A nanobody against a BolA family regulator, mutant by mutant

The starting design is a nanobody that lays its CDR3 loop along a strand of its target, a BolA family transcriptional regulator from Alphaproteobacteria, with CDR1 beside a nearby helix.

Target sequence: MPQLTDRLSRIHELLTEAFQPVELEITDDSAKHAGHAGARPEGETHYSVRIISAAFEGLSRVQIQRSVMLALQQEFDTGLHALALKANAPKS

Starting design: EVQLVESGGGLVQPGGSLRLSCAASGRISPLTPKAWYRQAPGKGRELVAGINVEDRAKYADSVKGRFTISRDNAKNTLYLQMNSLRPEDTAVYYCAASNRITIGRVLTEPEDFQYWGQGTLVTVSS

A model of the two together, with the target as the first chain:
């Protein structure tokens, strides 16, 4: 039986496992995009992520974005349509 | 379509205890930040306690040591245990939930919460 786990919670699990972030904010923006391309009646299609992780130290912006997209690949495969990403290493 | 329903309010004597519950339904994740706010007659709405996915909590100074926020993810339910109640705790208590998951901080501003319950009245009086 599949787990009764929503996409917001799965993104949290995937990003936590991959990056052990010191700060993470995941927002379900799907209601703001109802009726647009990729939107679905059940939602869960548009997300914003702000993530701060030491795993990003020394990486370029492109490398960081690629690593996050890879960590979330299974969500994109199952209906995640759009991701707005702000990803940084911790300051200092 | 998204609902937060508070329960457990009532009349209690000073020094007494109450436990408030807030049941979340719809698409509210059990992992999103939750908070309790209250509004006494003639006053603005104020934070009582907030909790995040890591179970980190922040409390208003006026309730520290007397109130405990907690949650049960399996039941998607938020709790507020209120001990040593005082007349100044008399207020309508509101449950609030965010549309996002956060770690590393506890959300404490009303603007951080997109979903609000209708409130439950707590009266502390002799």
């Amino acid at each position: 039986m599949p787990q009764l786990t929503d996409r917001l919670s799965r993104i949290h699990e995937l990003l936590t496992e991959a990056f052990q972030p010191v700060e993470l904010e995941i927002t379900d923006d799907s209601a703001k995009h109802a009726g647009h391309a990729g939107a679905r009646p059940e939602g869960e299609t548009h997300y914003s992520v702000r993530i701060i992780s030491a795993a990003f130290e020394g990486l370029s912006r492109v490398q960081i974005q690629r690593s996050v997209m890879l960590a979330l690949q299974q969500e994109f495969d199952t209906g995640l349509h759009a991701l707005a990403l702000k990803a940084n290493a911790p300051k200092s | 379509e998204v609902q937060l329903v508070e329960s457990g309010g009532g009349l209690v004597q000073p020094g007494g205890s109450l436990r408030l519950s807030c049941a979340a339904s719809g698409r509210i994740s059990p992992l999103t930040p939750k908070a309790w706010y209250r509004q006494a007659p003639g006053k603005g709405r104020e934070l009582v306690a907030g909790i995040n996915v890591e179970d980190r909590a922040k409390y208003a100074d006026s309730v520290k040591g007397r109130f405990t926020i907690s949650r049960d993810n399996a039941k998607n339910t938020l709790y507020l245990q209120m001990n040593s109640l005082r007349p100044e705790d008399t207020a309508v208590y509101y449950c609030a939930a965010s549309n996002r998951i956060t770690i590393g901080r506890v959300l404490t501003e009303p603007e951080d919460f997109q979903y609000w319950g209708q409130g439950t009245l707590v009266t502390v009086s002799s």

Every structure here is predicted, and every outcome comes from comparing computed interface scores, not from measurement. Numbering is sequential along each chain, with no antibody scheme.

Binder N99, I101 and I103 form backbone hydrogen bonds with target D28, I26 and L24, respectively, as neighbouring strands of a sheet do. Binder R100 and R105 make salt bridges to target E25. In CDR1, binder S29 and L31 meet target S9, while binder R27 reaches target E42. Each mutant carries replacements in the binder and is built from, and compared with, the best design so far, called the current lead.

The first mutant, N99R in CDR3, is expected to hurt. The asparagine pairs its backbone with target D28, whereas the arginine mutant cannot be placed reliably on the target. A long, charged side chain may fit poorly at this end of the paired strands, though no contacts are available to confirm it.

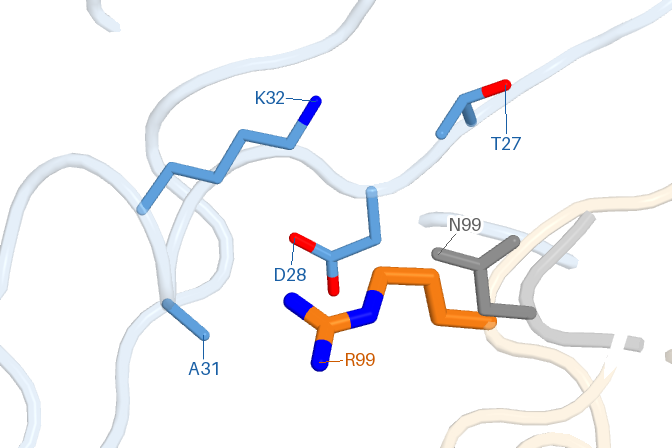
N99R is shown near target T27, D28 and K32, with the old side chain gray, the new one orange and target residues blue. Here and below, any dashes link polar atoms that lie close in one sampled model; the description keeps to bonds found in a majority of the models.

R105H, further along CDR3, is predicted to be tolerated, with no real change, and is not kept. The arginine bridges to target E25 but also lies near the positive charge of target R50; histidine merely grazes R50. Losing an attraction and easing a repulsion may roughly cancel.

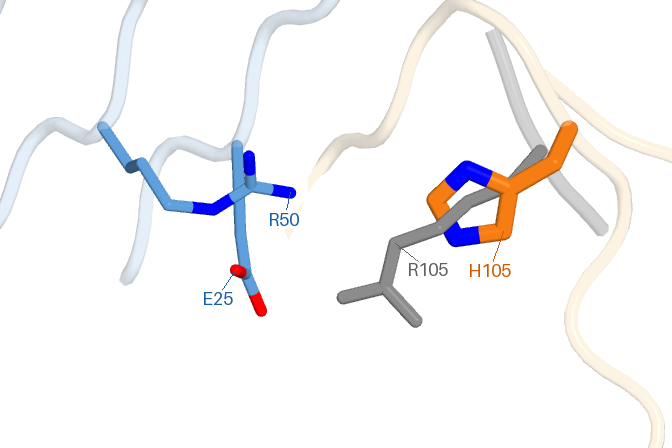
R105H is shown with target E25 and R50.

With R27H and N99Y together, the modelled interface deteriorates. In the current lead, binder R27 rests against target E42 and hydrogen-bonds to its backbone, while binder N99 pairs with target D28. The mutant's position is uncertain, and the loss cannot be assigned to either replacement alone.

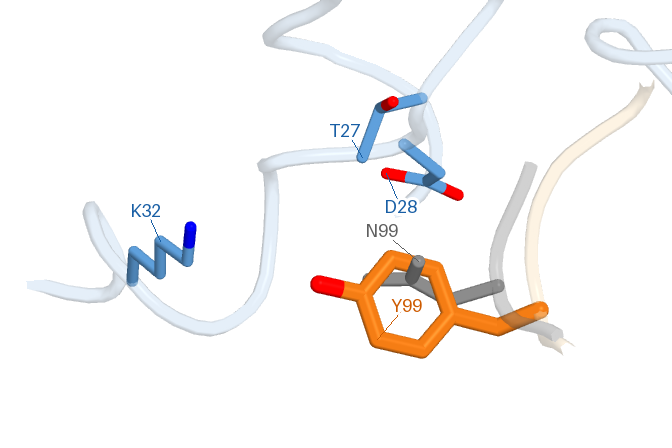
N99Y is shown beside target T27, D28 and K32.

I101W is predicted to be damaging. The isoleucine sits against L8 and H12 of the target helix while its backbone pairs with target I26. No dependable placement emerges with tryptophan, which suggests that its large ring system is too bulky for the space between helix and strand.

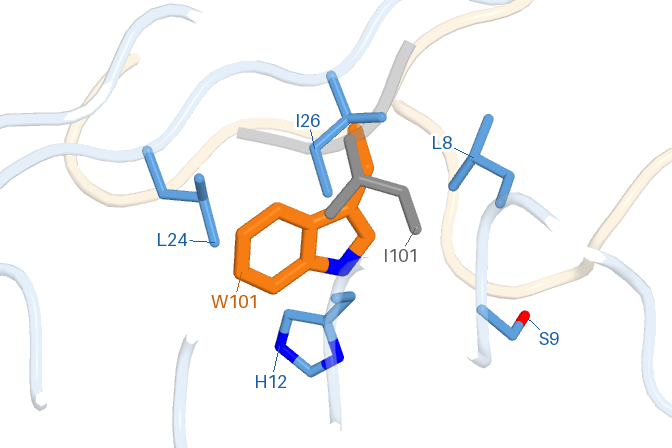
I101W is shown among target L8, H12, L24 and I26.

The mutant combining G104T and R105T is superior by the score and becomes the current lead. Binder G104 only brushes target V22, whereas T104 rests against target E23. Binder T105 has no lasting target contact, giving up both the bridge to E25 and the proximity to R50. Elsewhere, binder S29 gains contact with target L8. Threonine's branched side chain suits an extended backbone and may steady this stretch, but neither replacement is tested alone.

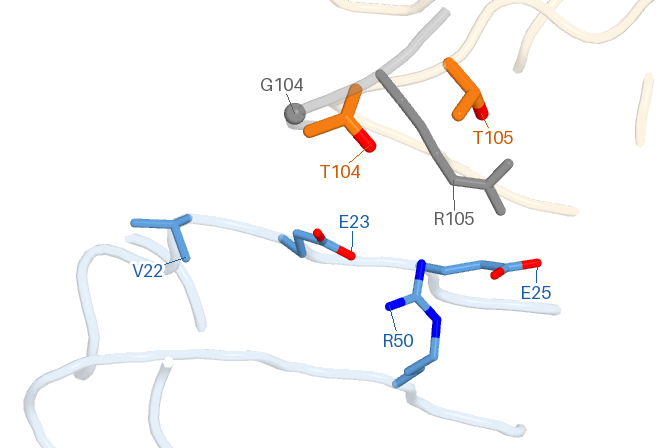
G104T and R105T are shown with target V22, E23, E25 and R50.

S29H with T102F gives a large predicted loss. The small binder S29 hydrogen-bonds to target S9 and touches L8, and binder T102 lies against target E25. The mutant has no trustworthy pose. A ring could crowd the helix at position 29 or make a poor neighbour for the acidic E25 at position 102.

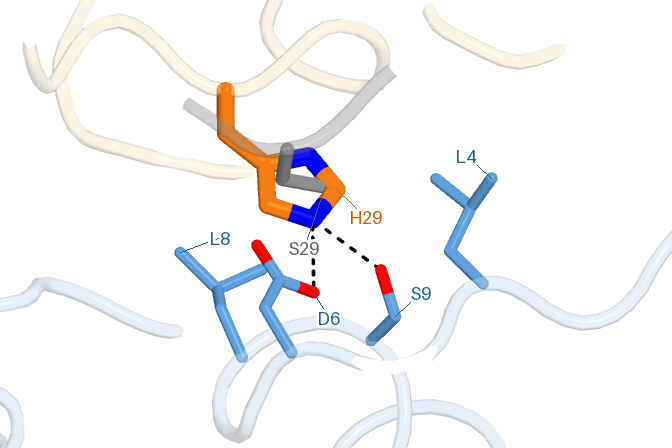
S29H is shown near target L4, D6, L8 and S9.

Pairing S29H with N99R is expected to hurt badly. In the current lead, binder S29 meets target L8 and S9, and binder N99 now hydrogen-bonds to the backbone of target D28 through its side chain as well as its own backbone. Larger residues may disturb these close polar contacts, although the mutant is too uncertainly placed to show how.

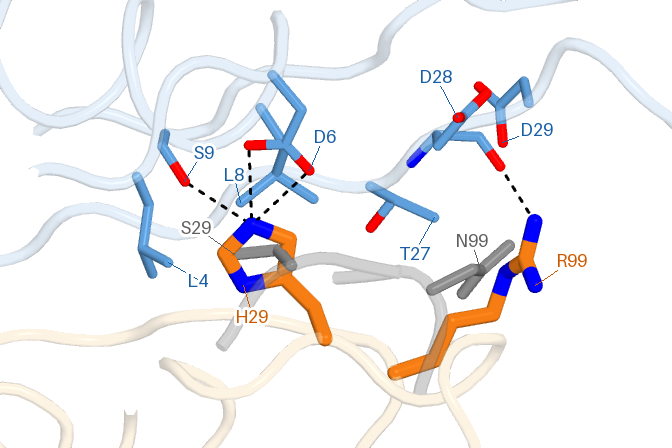
S29H and N99R are shown with target L8, S9, T27 and D28.

With T32S in CDR1 and P110E in CDR3, the modelled interface improves greatly, and both pass into the current lead. Binder residue 32 skims target L8 before and after, and residue 110 makes no persistent target contact in either form. The visible gain is elsewhere, as binder V53 in CDR2 settles against target H12. The local contacts do not explain the result; one or both replacements may let the loops sit differently.

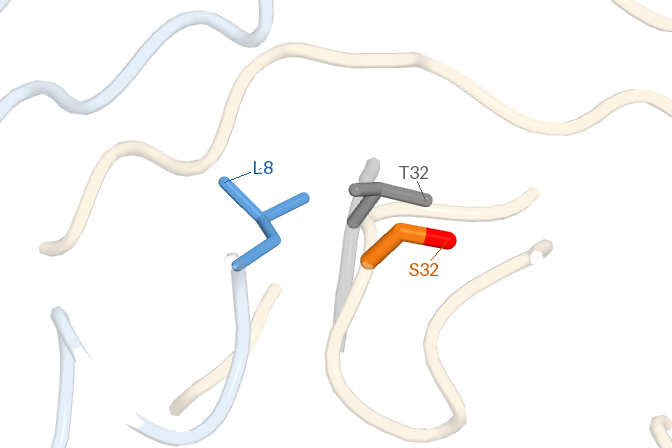
T32S is shown beside target L8.

The mutant carrying P30Y and N99W is far inferior by the score. Binder P30 lightly touches target D6 and S9, and binder N99 holds the backbone of target D28. With the aromatic residues, the prediction finds no convincing arrangement. Losing proline's constraint on CDR1, losing the asparagine's hydrogen bond or simply adding bulk could each contribute.

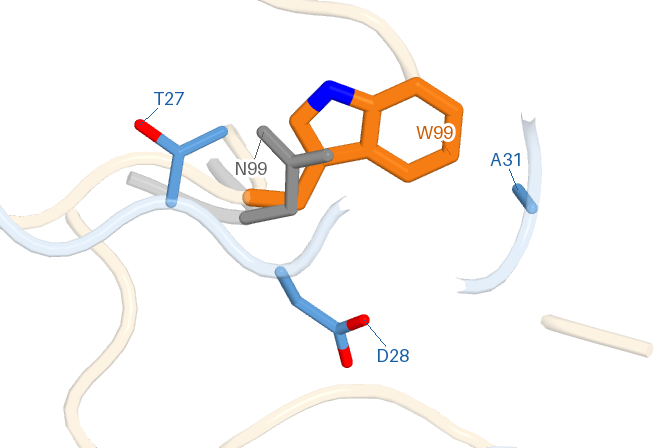
N99W is shown near target T27, D28 and A31.

E54S together with N99Y brings a predicted loss. Binder E54, in CDR2, has a faint contact with target H12 that serine lacks. Binder Y99 keeps the backbone pairing with target D28 and leans on T27, but the side-chain hydrogen bond to D28 is gone. The new packing may be a poor exchange for that bond, though E54S could share the blame.

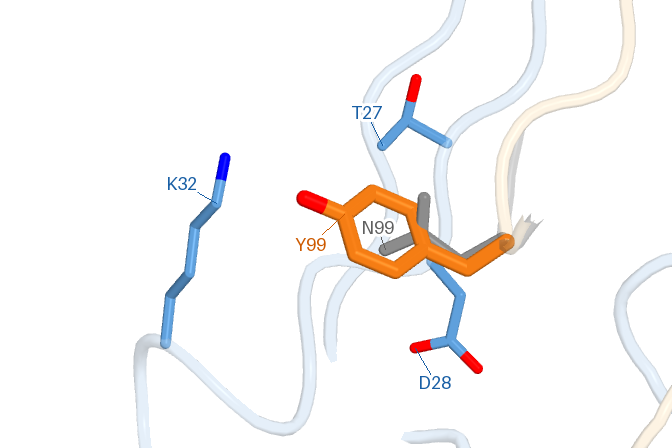
N99Y is shown with target T27, D28 and K32.

I103L is inferior by the score. Leucine preserves the isoleucine's contacts with target E23 and L24, including the backbone bond to L24, and also reaches V22, so the contacts offer no clear reason. Isoleucine branches next to the backbone and favors a strand conformation, which may matter more here than extra contact.

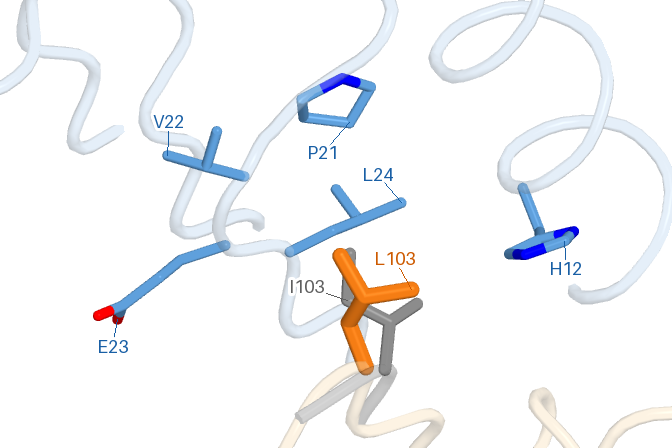
I103L is shown among target H12, V22, E23 and L24.

Combining S29L with V53Y is predicted to be severely damaging. In the current lead, binder S29 hydrogen-bonds to target D6 and S9 and touches L8, while binder V53 lies against target H12. Leucine has no hydroxyl for such bonds, and tyrosine needs much more room than valine. Either could be responsible, since the mutant's placement is unresolved.

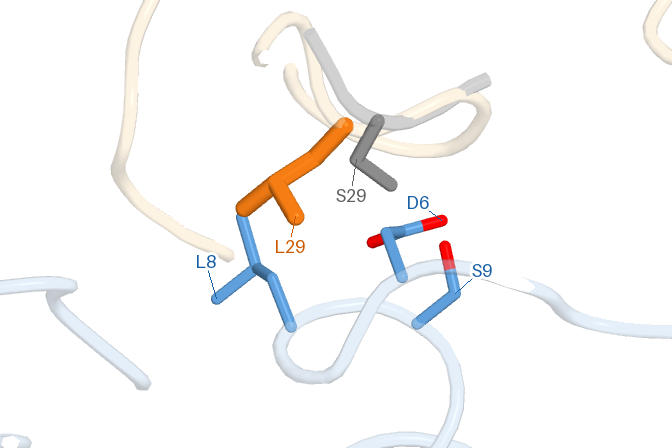
S29L is laid onto the earlier design's pose, near target D6, L8 and S9.

N99E, on its own, makes the modelled interface deteriorate sharply. Asparagine can donate a side-chain hydrogen bond to the backbone of target D28; glutamate cannot, and it would bring a negative charge toward that acidic residue. This remains an inference, because the mutant yields no reliable pose.

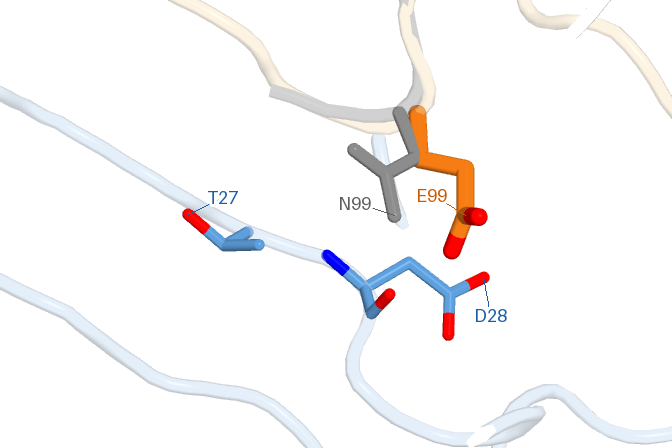
N99E is overlaid on the earlier design's pose, beside target T27 and D28.

P33N in CDR1 is predicted to be highly advantageous and joins the current lead. Neither proline nor asparagine keeps in touch with the target here, although binder T104 gains a hydrogen bond to target E23. The credit belongs to this single replacement, but its action appears indirect. Removing proline frees the backbone and restores an amide hydrogen, which may help the binding loops settle.

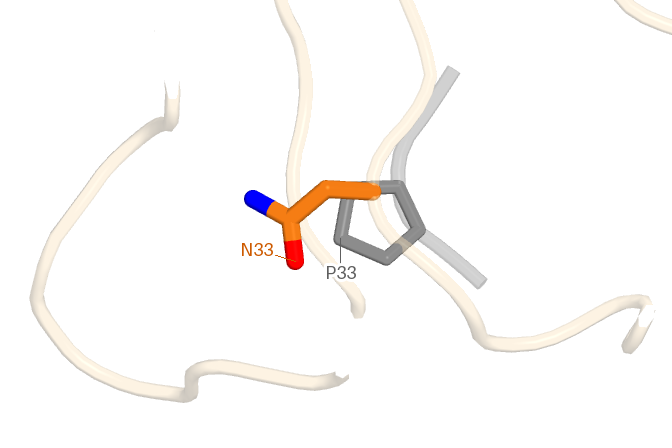
P33N is shown with no target residue close enough to be drawn.

P30E with S32F is expected to hurt considerably. Binder P30 grazes target D6 and S9, and E30 grazes only S9. Binder F32 presses against target L8 and D28, where serine hardly reaches L8. Binder I101 gains packing with target I26, and binder T104 bonds to the backbone of target V22. However, binder S29 loses target L8 and S9, and binder V53 loses target H12. The mutant seems to trade its hold on the helix for strand contacts that do not compensate.

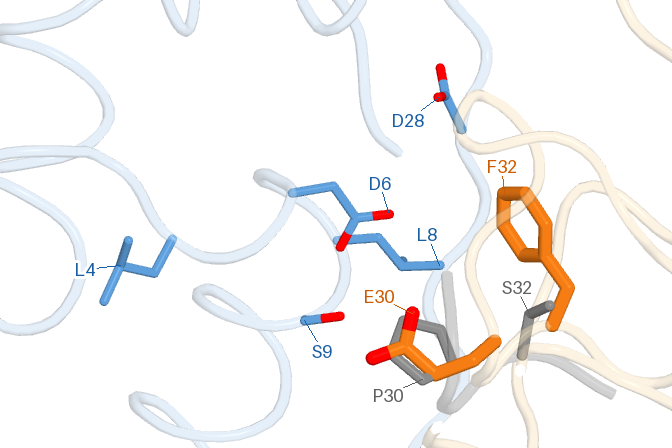
P30E and S32F are shown with target D6, L8, S9 and D28.

The replacements S29I and I101V produce a predicted loss and are not kept. Binder I29 lies against target D6 and L8 but lacks serine's hydrogen bond to S9. Binder V101 still meets target L8 and H12 and pairs with I26. The missing hydrogen bond, a looser fit from the shorter valine, or both may account for the decline.

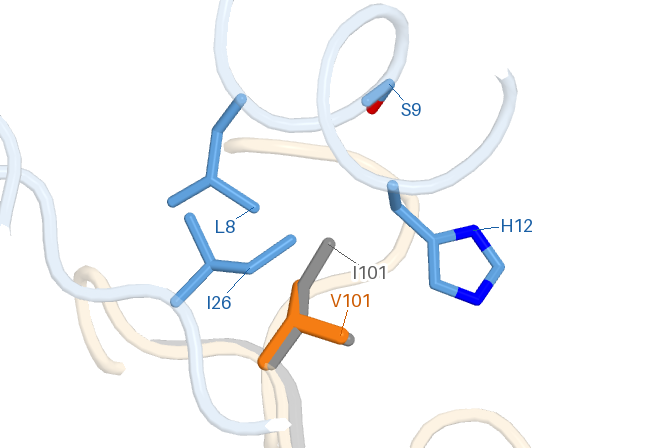
I101V is shown among target L8, S9, H12 and I26.

The best design overall carries T32S, P33N, G104T, R105T and P110E. It is far superior to the start by the score, and its interface is predicted with confidence.

Final design: EVQLVESGGGLVQPGGSLRLSCAASGRISPLSNKAWYRQAPGKGRELVAGINVEDRAKYADSVKGRFTISRDNAKNTLYLQMNSLRPEDTAVYYCAASNRITITTVLTEEEDFQYWGQGTLVTVSS

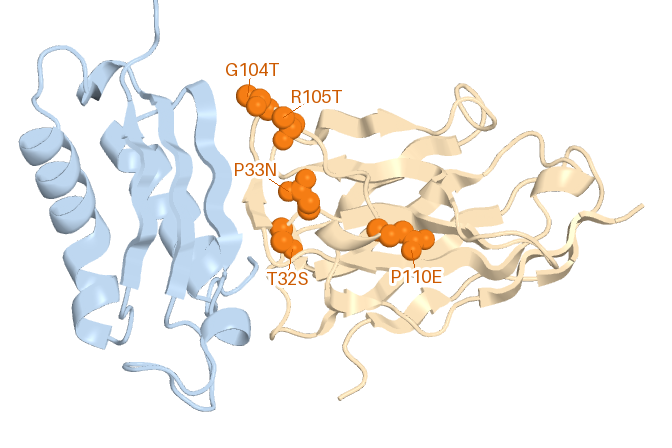
The whole final complex is shown with the target pale blue, the binder pale orange and side chains that differ from the start as orange spheres.

The predictions favor a binder whose CDR3 pairs with the target strand at L24, I26 and D28. They prefer asparagine at binder position 99, where every mutant carrying a replacement fares worse, and isoleucine at 101 and 103, with I101 also reaching the helix at target L8 and H12. Between and beside these, charged or polar side chains meet the strand's acidic residues: binder R100 and T102 at target E25, and binder T104 at target E23. The salt bridge from binder position 105 appears dispensable.

Against the helix, the favored design has a small hydrogen-bonding serine at binder position 29 for target S9, with hydrophobic binder L31 and V53 against target H12. Support for these is weaker, since L31, like R100, is never varied, and S29 and V53 change only alongside other residues. Positions with little or no target contact also matter, with the predictions favoring binder N33 and the combination of S32 and E110. They argue against bulky or charged residues at 99, tryptophan at 101, leucine at 103, and larger side chains around 29 to 32 that come at the cost of contact with the helix.